Nanobody design against a bacterial septum formation initiator family protein

The binder covers a mixed surface on this bacterial septum formation initiator family protein. A loop rich in proline and other nonpolar residues runs into a short strand, with helices and further loops around it supplying polar and charged side chains. All structures here are computed, and every statement about binding rests on a prediction of the interface, with nothing measured.

Target sequence: MTTPPFAPPTDAELAVVSAQLGREARGVVGIAARCVCGNPTVVATLPRLSDGSPFPTFYYLTHPAAAAAMSTLEADHVMPELALLLDDEDVAAAYLRAHQAYLADRAQFGDVPEIAGVSAGGMPTRVKCLHALAGHALAAGEGVNPIGDEALRRSRWSAERCECVEPGAALGR

Starting nanobody: QVQLVESGGGLVQPGRSLRLSCAASGYILENFDTAWYRQAPGKQRELVASINFLGSINYADSVKGRFTISRDNGKNTVYLQMNSLKPEDTAVYYCNVWELDYWGQGTQVTVSS

A model of the two together, with the target as the first chain:
Amino acid sequence: MTTPPFAPPTDAELAVVSAQLGREARGVVGIAARCVCGNPTVVATLPRLSDGSPFPTFYYLTHPAAAAAMSTLEADHVMPELALLLDDEDVAAAYLRAHQAYLADRAQFGDVPEIAGVSAGGMPTRVKCLHALAGHALAAGEGVNPIGDEALRRSRWSAERCECVEPGAALGR
Amino acid sequence: QVQLVESGGGLVQPGRSLRLSCAASGYILENFDTAWYRQAPGKQRELVASINFLGSINYADSVKGRFTISRDNGKNTVYLQMNSLKPEDTAVYYCNVWELDYWGQGTQVTVSS
């Protein structure tokens, strides 16, 4: 018997996610991380969407301020600096473990051969998308994804300092 | 079953423009990260521009302000608008879906007098 790691999202939570994305939320299986106000920052998504297409990004960063912060780091050429951290054997080993954990988490929601072995953000050896890596780090908690953790530290964005457009909206009030 | 079809290359004079297209079949580009790379003779392949699944865009310094990457989700196509072309931009341009590490055959861009 297998149960999902997430409670199903509420209608209020889905409405907030859709507003954050500027489009209807697709394939959300749960809220993987939250702002201090309760609003989603990361959702978990089905690895095969309803139209049958594969979707490799399991931990989807939805919070507009967090996404903007990751975009700023990418525009400032921070990704090559973060990639150099992988020259440290301990960091590289942790990043490999993060890749494996990501695959294991996503596999609970379906086996999708088209993306087998493909996690997110360039894991296990490259840094290609900070939004994906930050999404994993927020969902899994500090100490799991070393590159996502470092991106979040450098960004100065934090879920503990609410920057939501409508704080607390996911609570249905 | 993945197919990435690059098009729009050609021979142009310096200062002119070209628009490259990358059309995908078998996959929805909106769900993935897509990039344009280029490789000049005798050089290593280099990243030119990328657009991730969230729509976040990055450019190589050598093309900033001249090239624009975009994605049309309705046509399942990623574009590279190349303005103010220079002889240094001469290369084979490749479209790549990062997650799948698939490379097409490329499209030649030649900028010369």

Numbering is sequential along each chain and follows no antibody scheme. At the start, the binder's CDR1 lies along target S53, P54, F55 and P56, its CDR2 reaches target Y60, S71, E74 and H131, and its CDR3 rests against target V118 and K128. Each variant carries replacements in the binder and is compared with the incumbent, the best design up to that point.

Versus the starting design, the N52S variant is probably the weaker binder. In CDR2, N52 lies against target C129 and hydrogen-bonds to target H131. Serine is shorter and may fail to reach them in this arrangement, but the variant has no reliable modelled pose to check. The starting design stays.

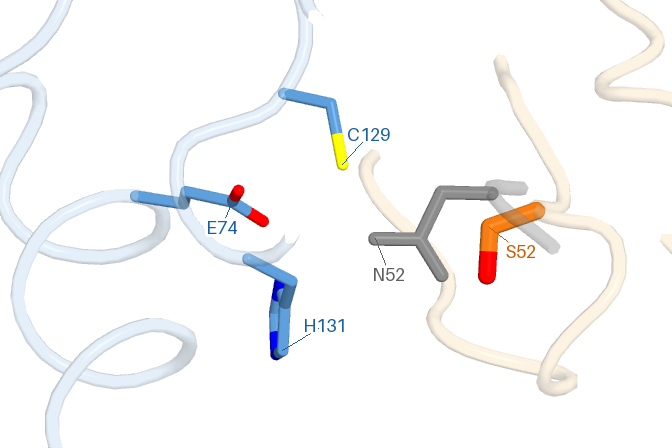
N52S near target E74, C129 and H131, with the old side chain gray, the new one orange and target residues blue. Here and below, any dashes link polar atoms that lie close in one sampled model; the text follows the consensus of the predictions, so the two can differ.

In the N31H variant, predicted recognition of the target is better. This CDR1 asparagine hydrogen-bonds to target S53 and the backbone of target P54, and touches target F55. Histidine gives up those bonds and lies against target L49 and F55, while binder E30 gains a salt bridge to target R26. A flat ring plausibly suits these nonpolar neighbors. N31H is carried forward.

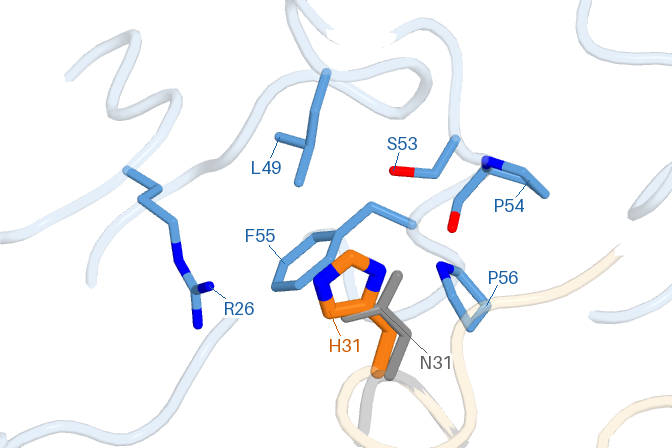
N31H with target R26, L49, S53, P54, F55 and P56.

It seems that the variant combining N52S, F53Y and E99D binds more strongly than the incumbent, according to the model. The pose shifts. In CDR2, S52 only grazes target H131, while Y53 keeps the contact with target Y60, trades those with target T57, C129 and A132 for L21, and hydrogen-bonds to the backbone of target L61, which phenylalanine's side chain cannot do. In CDR3, D99 hydrogen-bonds to target T57, where E99 lay against target P56 and V118.

Binder H31 also gains a backbone hydrogen bond to target Y60, while binder L54 leaves target Y60 and H131 and binder N58 loses its bond to target E74. No single replacement can take the credit, and all three are kept.

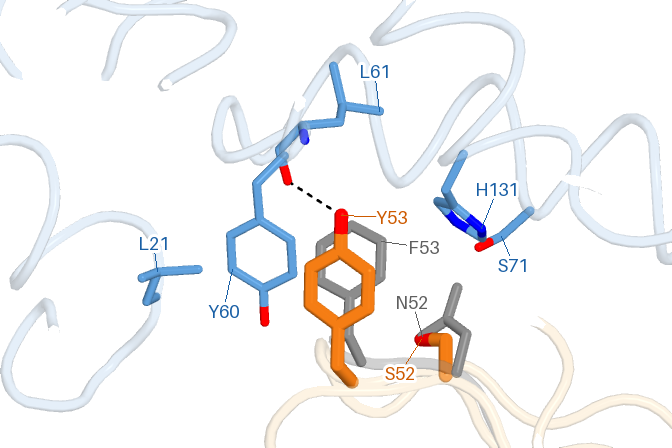
F53Y and N52S near target L21, Y60, L61, S71 and H131, with the old binder laid onto the new pose.

Against the incumbent, the Y27L and D99Y variant is predicted to be by far the weaker binder. Y27 in CDR1 rests on target P54, and D99 bonds to target T57. Losing a ring against proline or crowding a small polar site could each be costly, but no dependable pose emerges to separate the two. Neither replacement is kept.

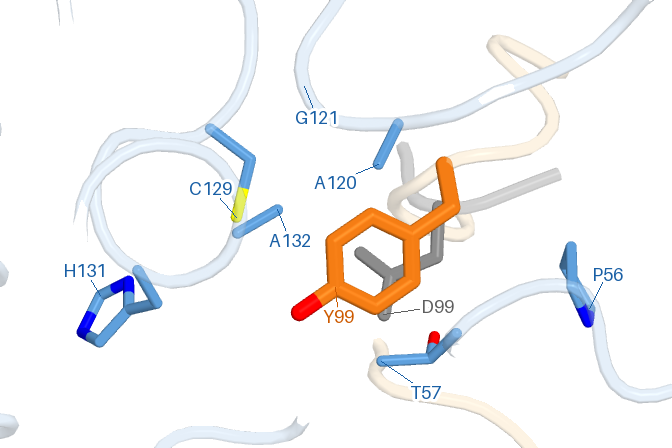
D99Y amid target P56, T57, A120, G121, C129, H131 and A132.

In the I28T variant, computed recognition is poorer. I28 in CDR1 only brushes target R26, D51 and S53, and threonine makes no lasting contact. Such faint contacts hardly explain the loss; isoleucine may help shape the loop. I28 stays.

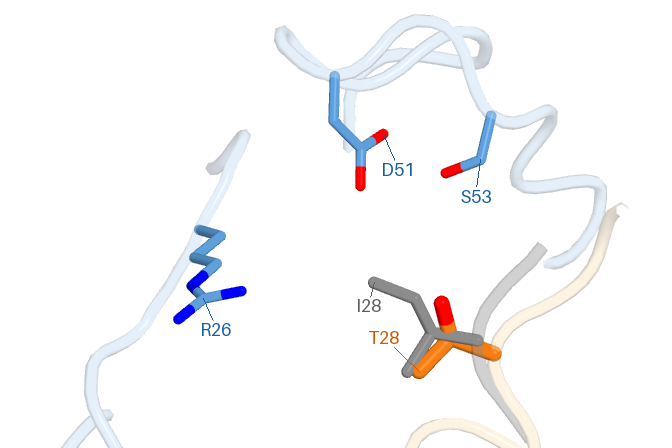
I28T beside target R26, D51 and S53.

The S56T and N96D variant is expected to bind about as strongly as the incumbent. In CDR2, a hydrogen bond from S56 to target S71 becomes simple packing by T56. In CDR3, the hydrogen bond from N96 to target K128 becomes a salt bridge, and binder Y53 also picks up target H131. A loss and a gain may cancel, or both may be minor. The incumbent is unchanged.

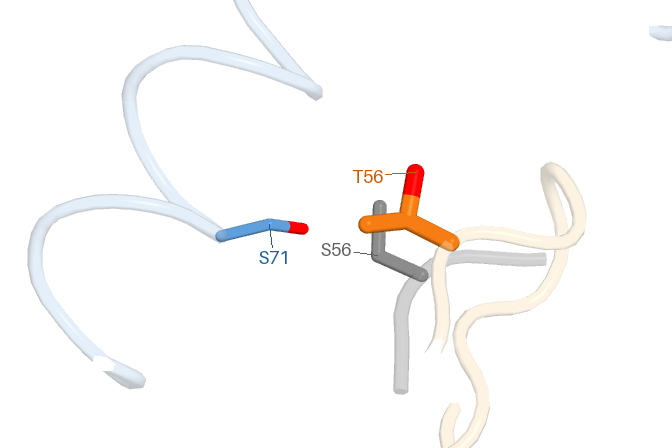
S56T next to target S71.

Versus the incumbent, the G26Q and Y102S variant is probably the weaker binder. G26 in CDR1 skims target S53 and P54, and glutamine adds a hydrogen bond to target S53. Position 102, in CDR3, has no stable contact either way. Binder W98 moves from target K128 to E74, and binder H31 gains target R23 and L49. The cost may lie in W98's move or in losing glycine's backbone freedom. Both replacements are dropped.

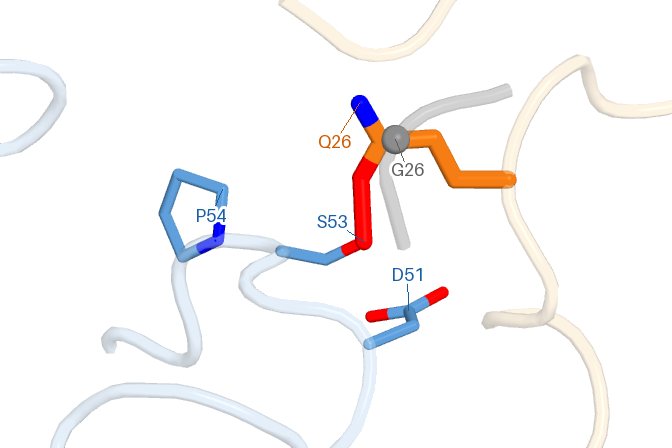
G26Q near target D51, S53 and P54.

In the H31F and N96D variant, predicted recognition is better. F31 keeps histidine's contacts with target R23, R26 and F55 and its backbone hydrogen bond to target Y60, and adds target L49. A nonpolar ring suits leucine and phenylalanine and can also lie against arginine side chains. D96 again forms a salt bridge with target K128. Neither replacement is tested alone, so they share the credit, and both enter the incumbent.

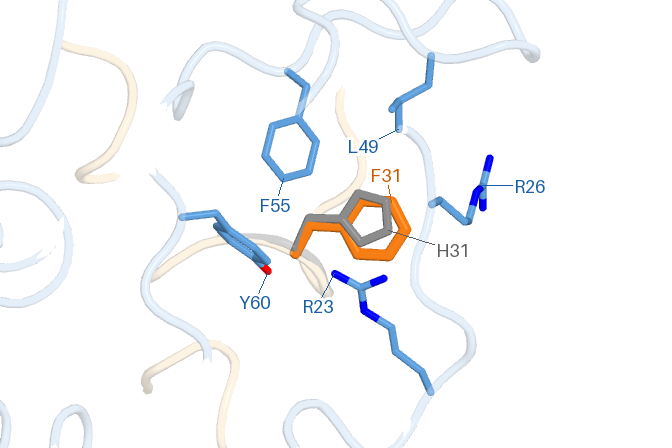
H31F among target R23, R26, L49, F55 and Y60.

The variant with G26Y, Y59N and D96S appears, in the model, to bind less strongly than the incumbent. Y26 settles against target P54, which glycine scarcely reaches, and position 59 in CDR2 has no consistent contact before or after. S96 gives up the salt bridge and hardly meets target K128. The lost charge pair is a plausible cause, though the glycine is again replaced too. The variant is set aside.

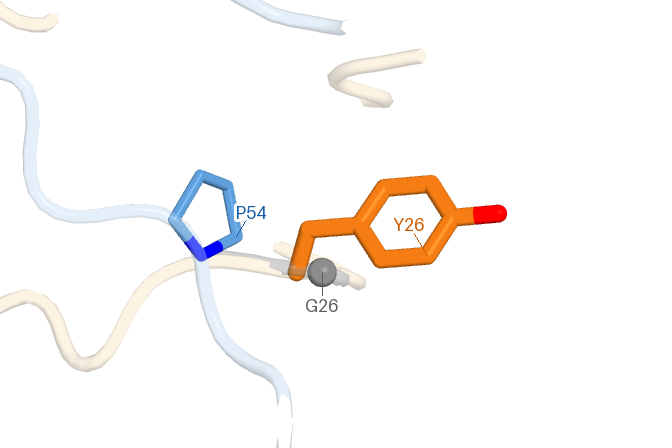
G26Y alongside target P54.

Compared with the incumbent, the F31R, N58H and D101Y variant is predicted to be a much weaker binder. R31 still touches target L49 and F55 but brings positive charge close to target R23 and R26. In CDR3, Y101 lies on target V118 and forfeits the salt bridges of D101 to target R126 and K128. H58 in CDR2 touches target A75 as asparagine does. Added repulsion and lost attraction likely both count, and none of the three is kept.

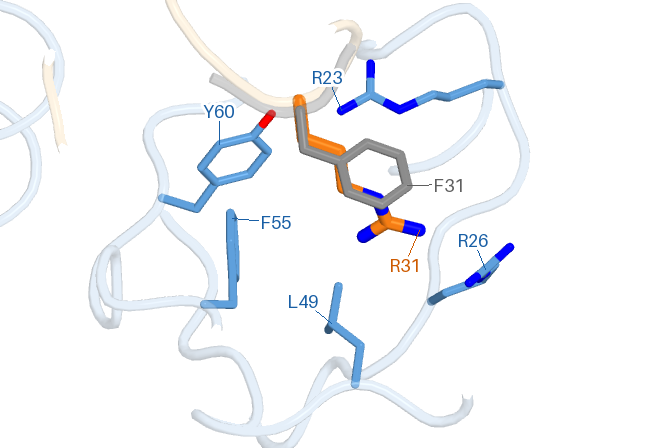
F31R with target R23, R26, L49, F55 and Y60.

In the I28T and F31D variant, computed recognition is about intact. T28 only grazes target R26, where isoleucine skims target D51 and S53. D31 loses target L49 but forms salt bridges with target R23 and R26, keeping target F55 and the backbone bond to target Y60. Since I28T fares worse alone in an earlier background, charge pairing seems a workable substitute for the ring. The incumbent stands.

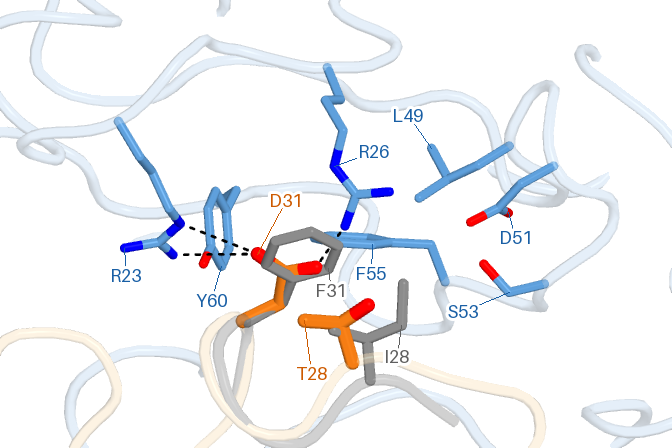
F31D and I28T near target R23, R26, L49, D51, S53, F55 and Y60.

The F31P and N58W variant is expected to bind far less strongly than the incumbent. P31 retains target F55 and Y60 but leaves target R23, R26 and L49, and proline also constrains the loop. W58 adds a hydrogen bond to the backbone of target A75 and contact with target H77, while binder S56 loses its bond to target S71. Either the vacated site or the bulkier CDR2 could be responsible. Both replacements are discarded.

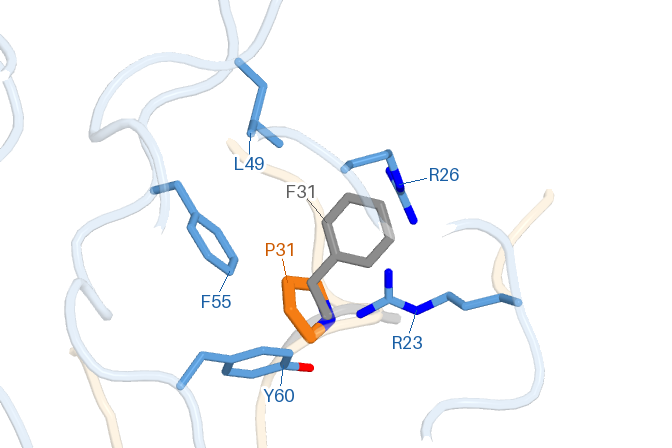
F31P with target R23, R26, L49, F55 and Y60 around it.

Versus the incumbent, the F32Q, Y53L and L100F variant is probably much the weaker binder. F32 in CDR1 covers target F55 and P56, L100 in CDR3 also meets target P56, and Y53 spans target L21, Y60, L61 and H131. The variant has no trustworthy pose. Removing both rings and the tyrosine hydroxyl while enlarging position 100 plausibly spoils the fit, though the effects cannot be separated. Nothing is carried forward.

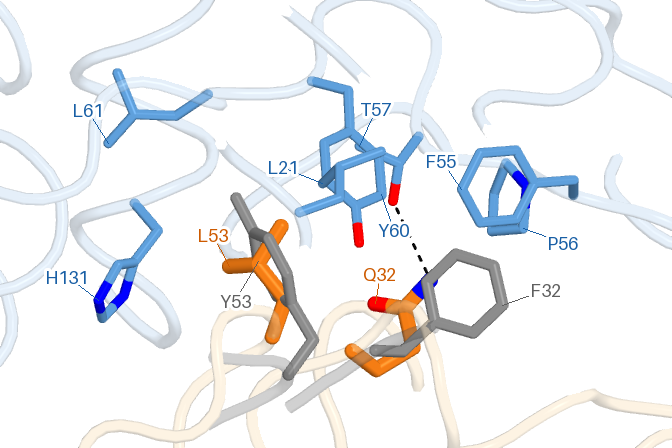
Y53L and F32Q near target L21, F55, P56, T57, Y60, L61 and H131.

In the F32Y and Y59I variant, predicted recognition is poorer. Y32 lies on target F55 and P56 just as phenylalanine does, and position 59 stays clear of the target. The contacts do not explain the result, although a hydroxyl may be unwelcome on this nonpolar patch. The incumbent remains.

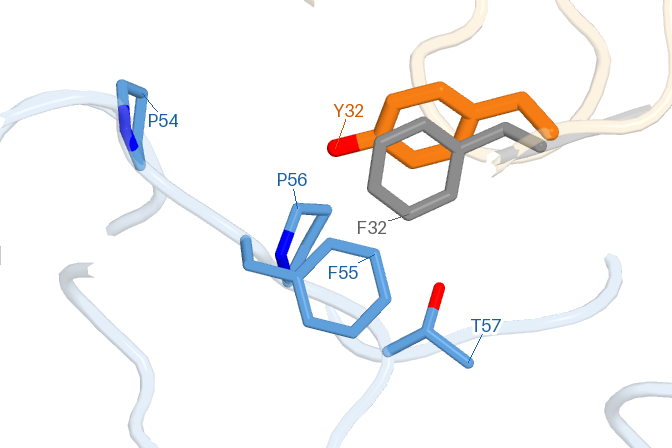
F32Y against target P54, F55, P56 and T57.

The model suggests that the S52N variant binds less strongly than the incumbent. Serine only brushes target S71 and H131, whereas asparagine hydrogen-bonds to both. However, binder D33 loses its own bond to target H131, and binder F31 loses target R26. Asparagine is favored in the starting design, so the preference apparently depends on the pose and neighboring residues. S52 stays.

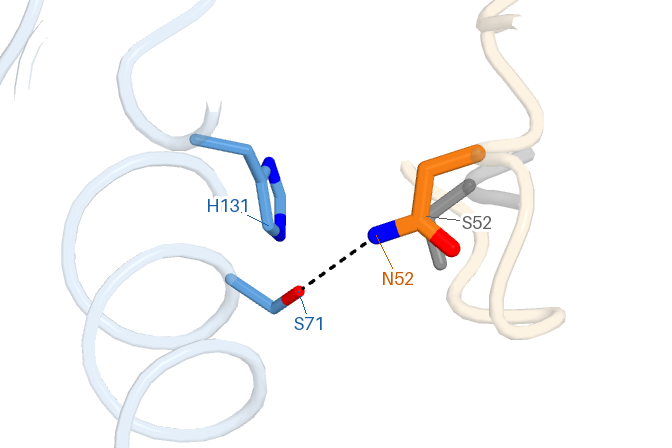
S52N beside target S71 and H131.

The best design overall carries N31F, N52S, F53Y, N96D and E99D. It has a confidently modelled interface and is predicted to bind far better than the start.

Final nanobody: QVQLVESGGGLVQPGRSLRLSCAASGYILEFFDTAWYRQAPGKQRELVASISYLGSINYADSVKGRFTISRDNGKNTVYLQMNSLKPEDTAVYYCDVWDLDYWGQGTQVTVSS

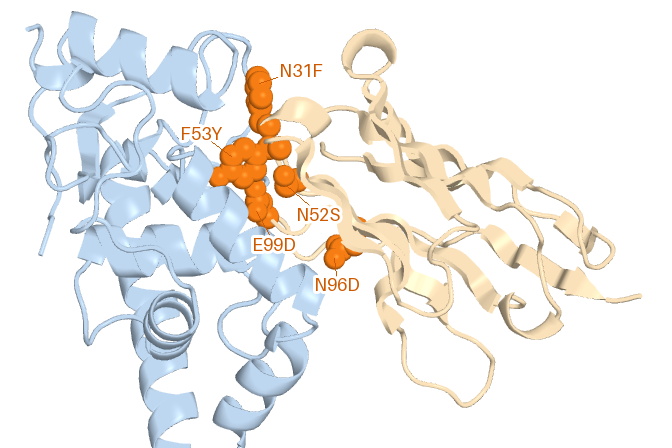
The whole final complex, with the target pale blue, the binder pale orange and side chains that differ from the start as orange spheres.

On this target, the predictions favor nonpolar and aromatic side chains along the proline-rich loop: binder Y27 on target P54, F32 on target F55 and P56, and L100 on target P56. Binder position 31 suits phenylalanine against target R23, R26, L49 and F55, or apparently aspartate paired with the arginines. In CDR2, the favored arrangement has Y53 reaching target L21, Y60 and the L61 backbone, with a small serine at 52 and S56 bonded to target S71. In CDR3, it has D96 and D101 facing target K128 and R126, D99 bonded to target T57, and W98 against target M79, K128 and C129.

The predictions argue against arginine or proline at binder position 31, removing the CDR3 aspartates or the interface rings, and replacing G26, though these lessons come from combined replacements. They also favor keeping I28 despite its faint contacts, and they warn that an added hydrogen bond may not pay when it disturbs a neighbor's.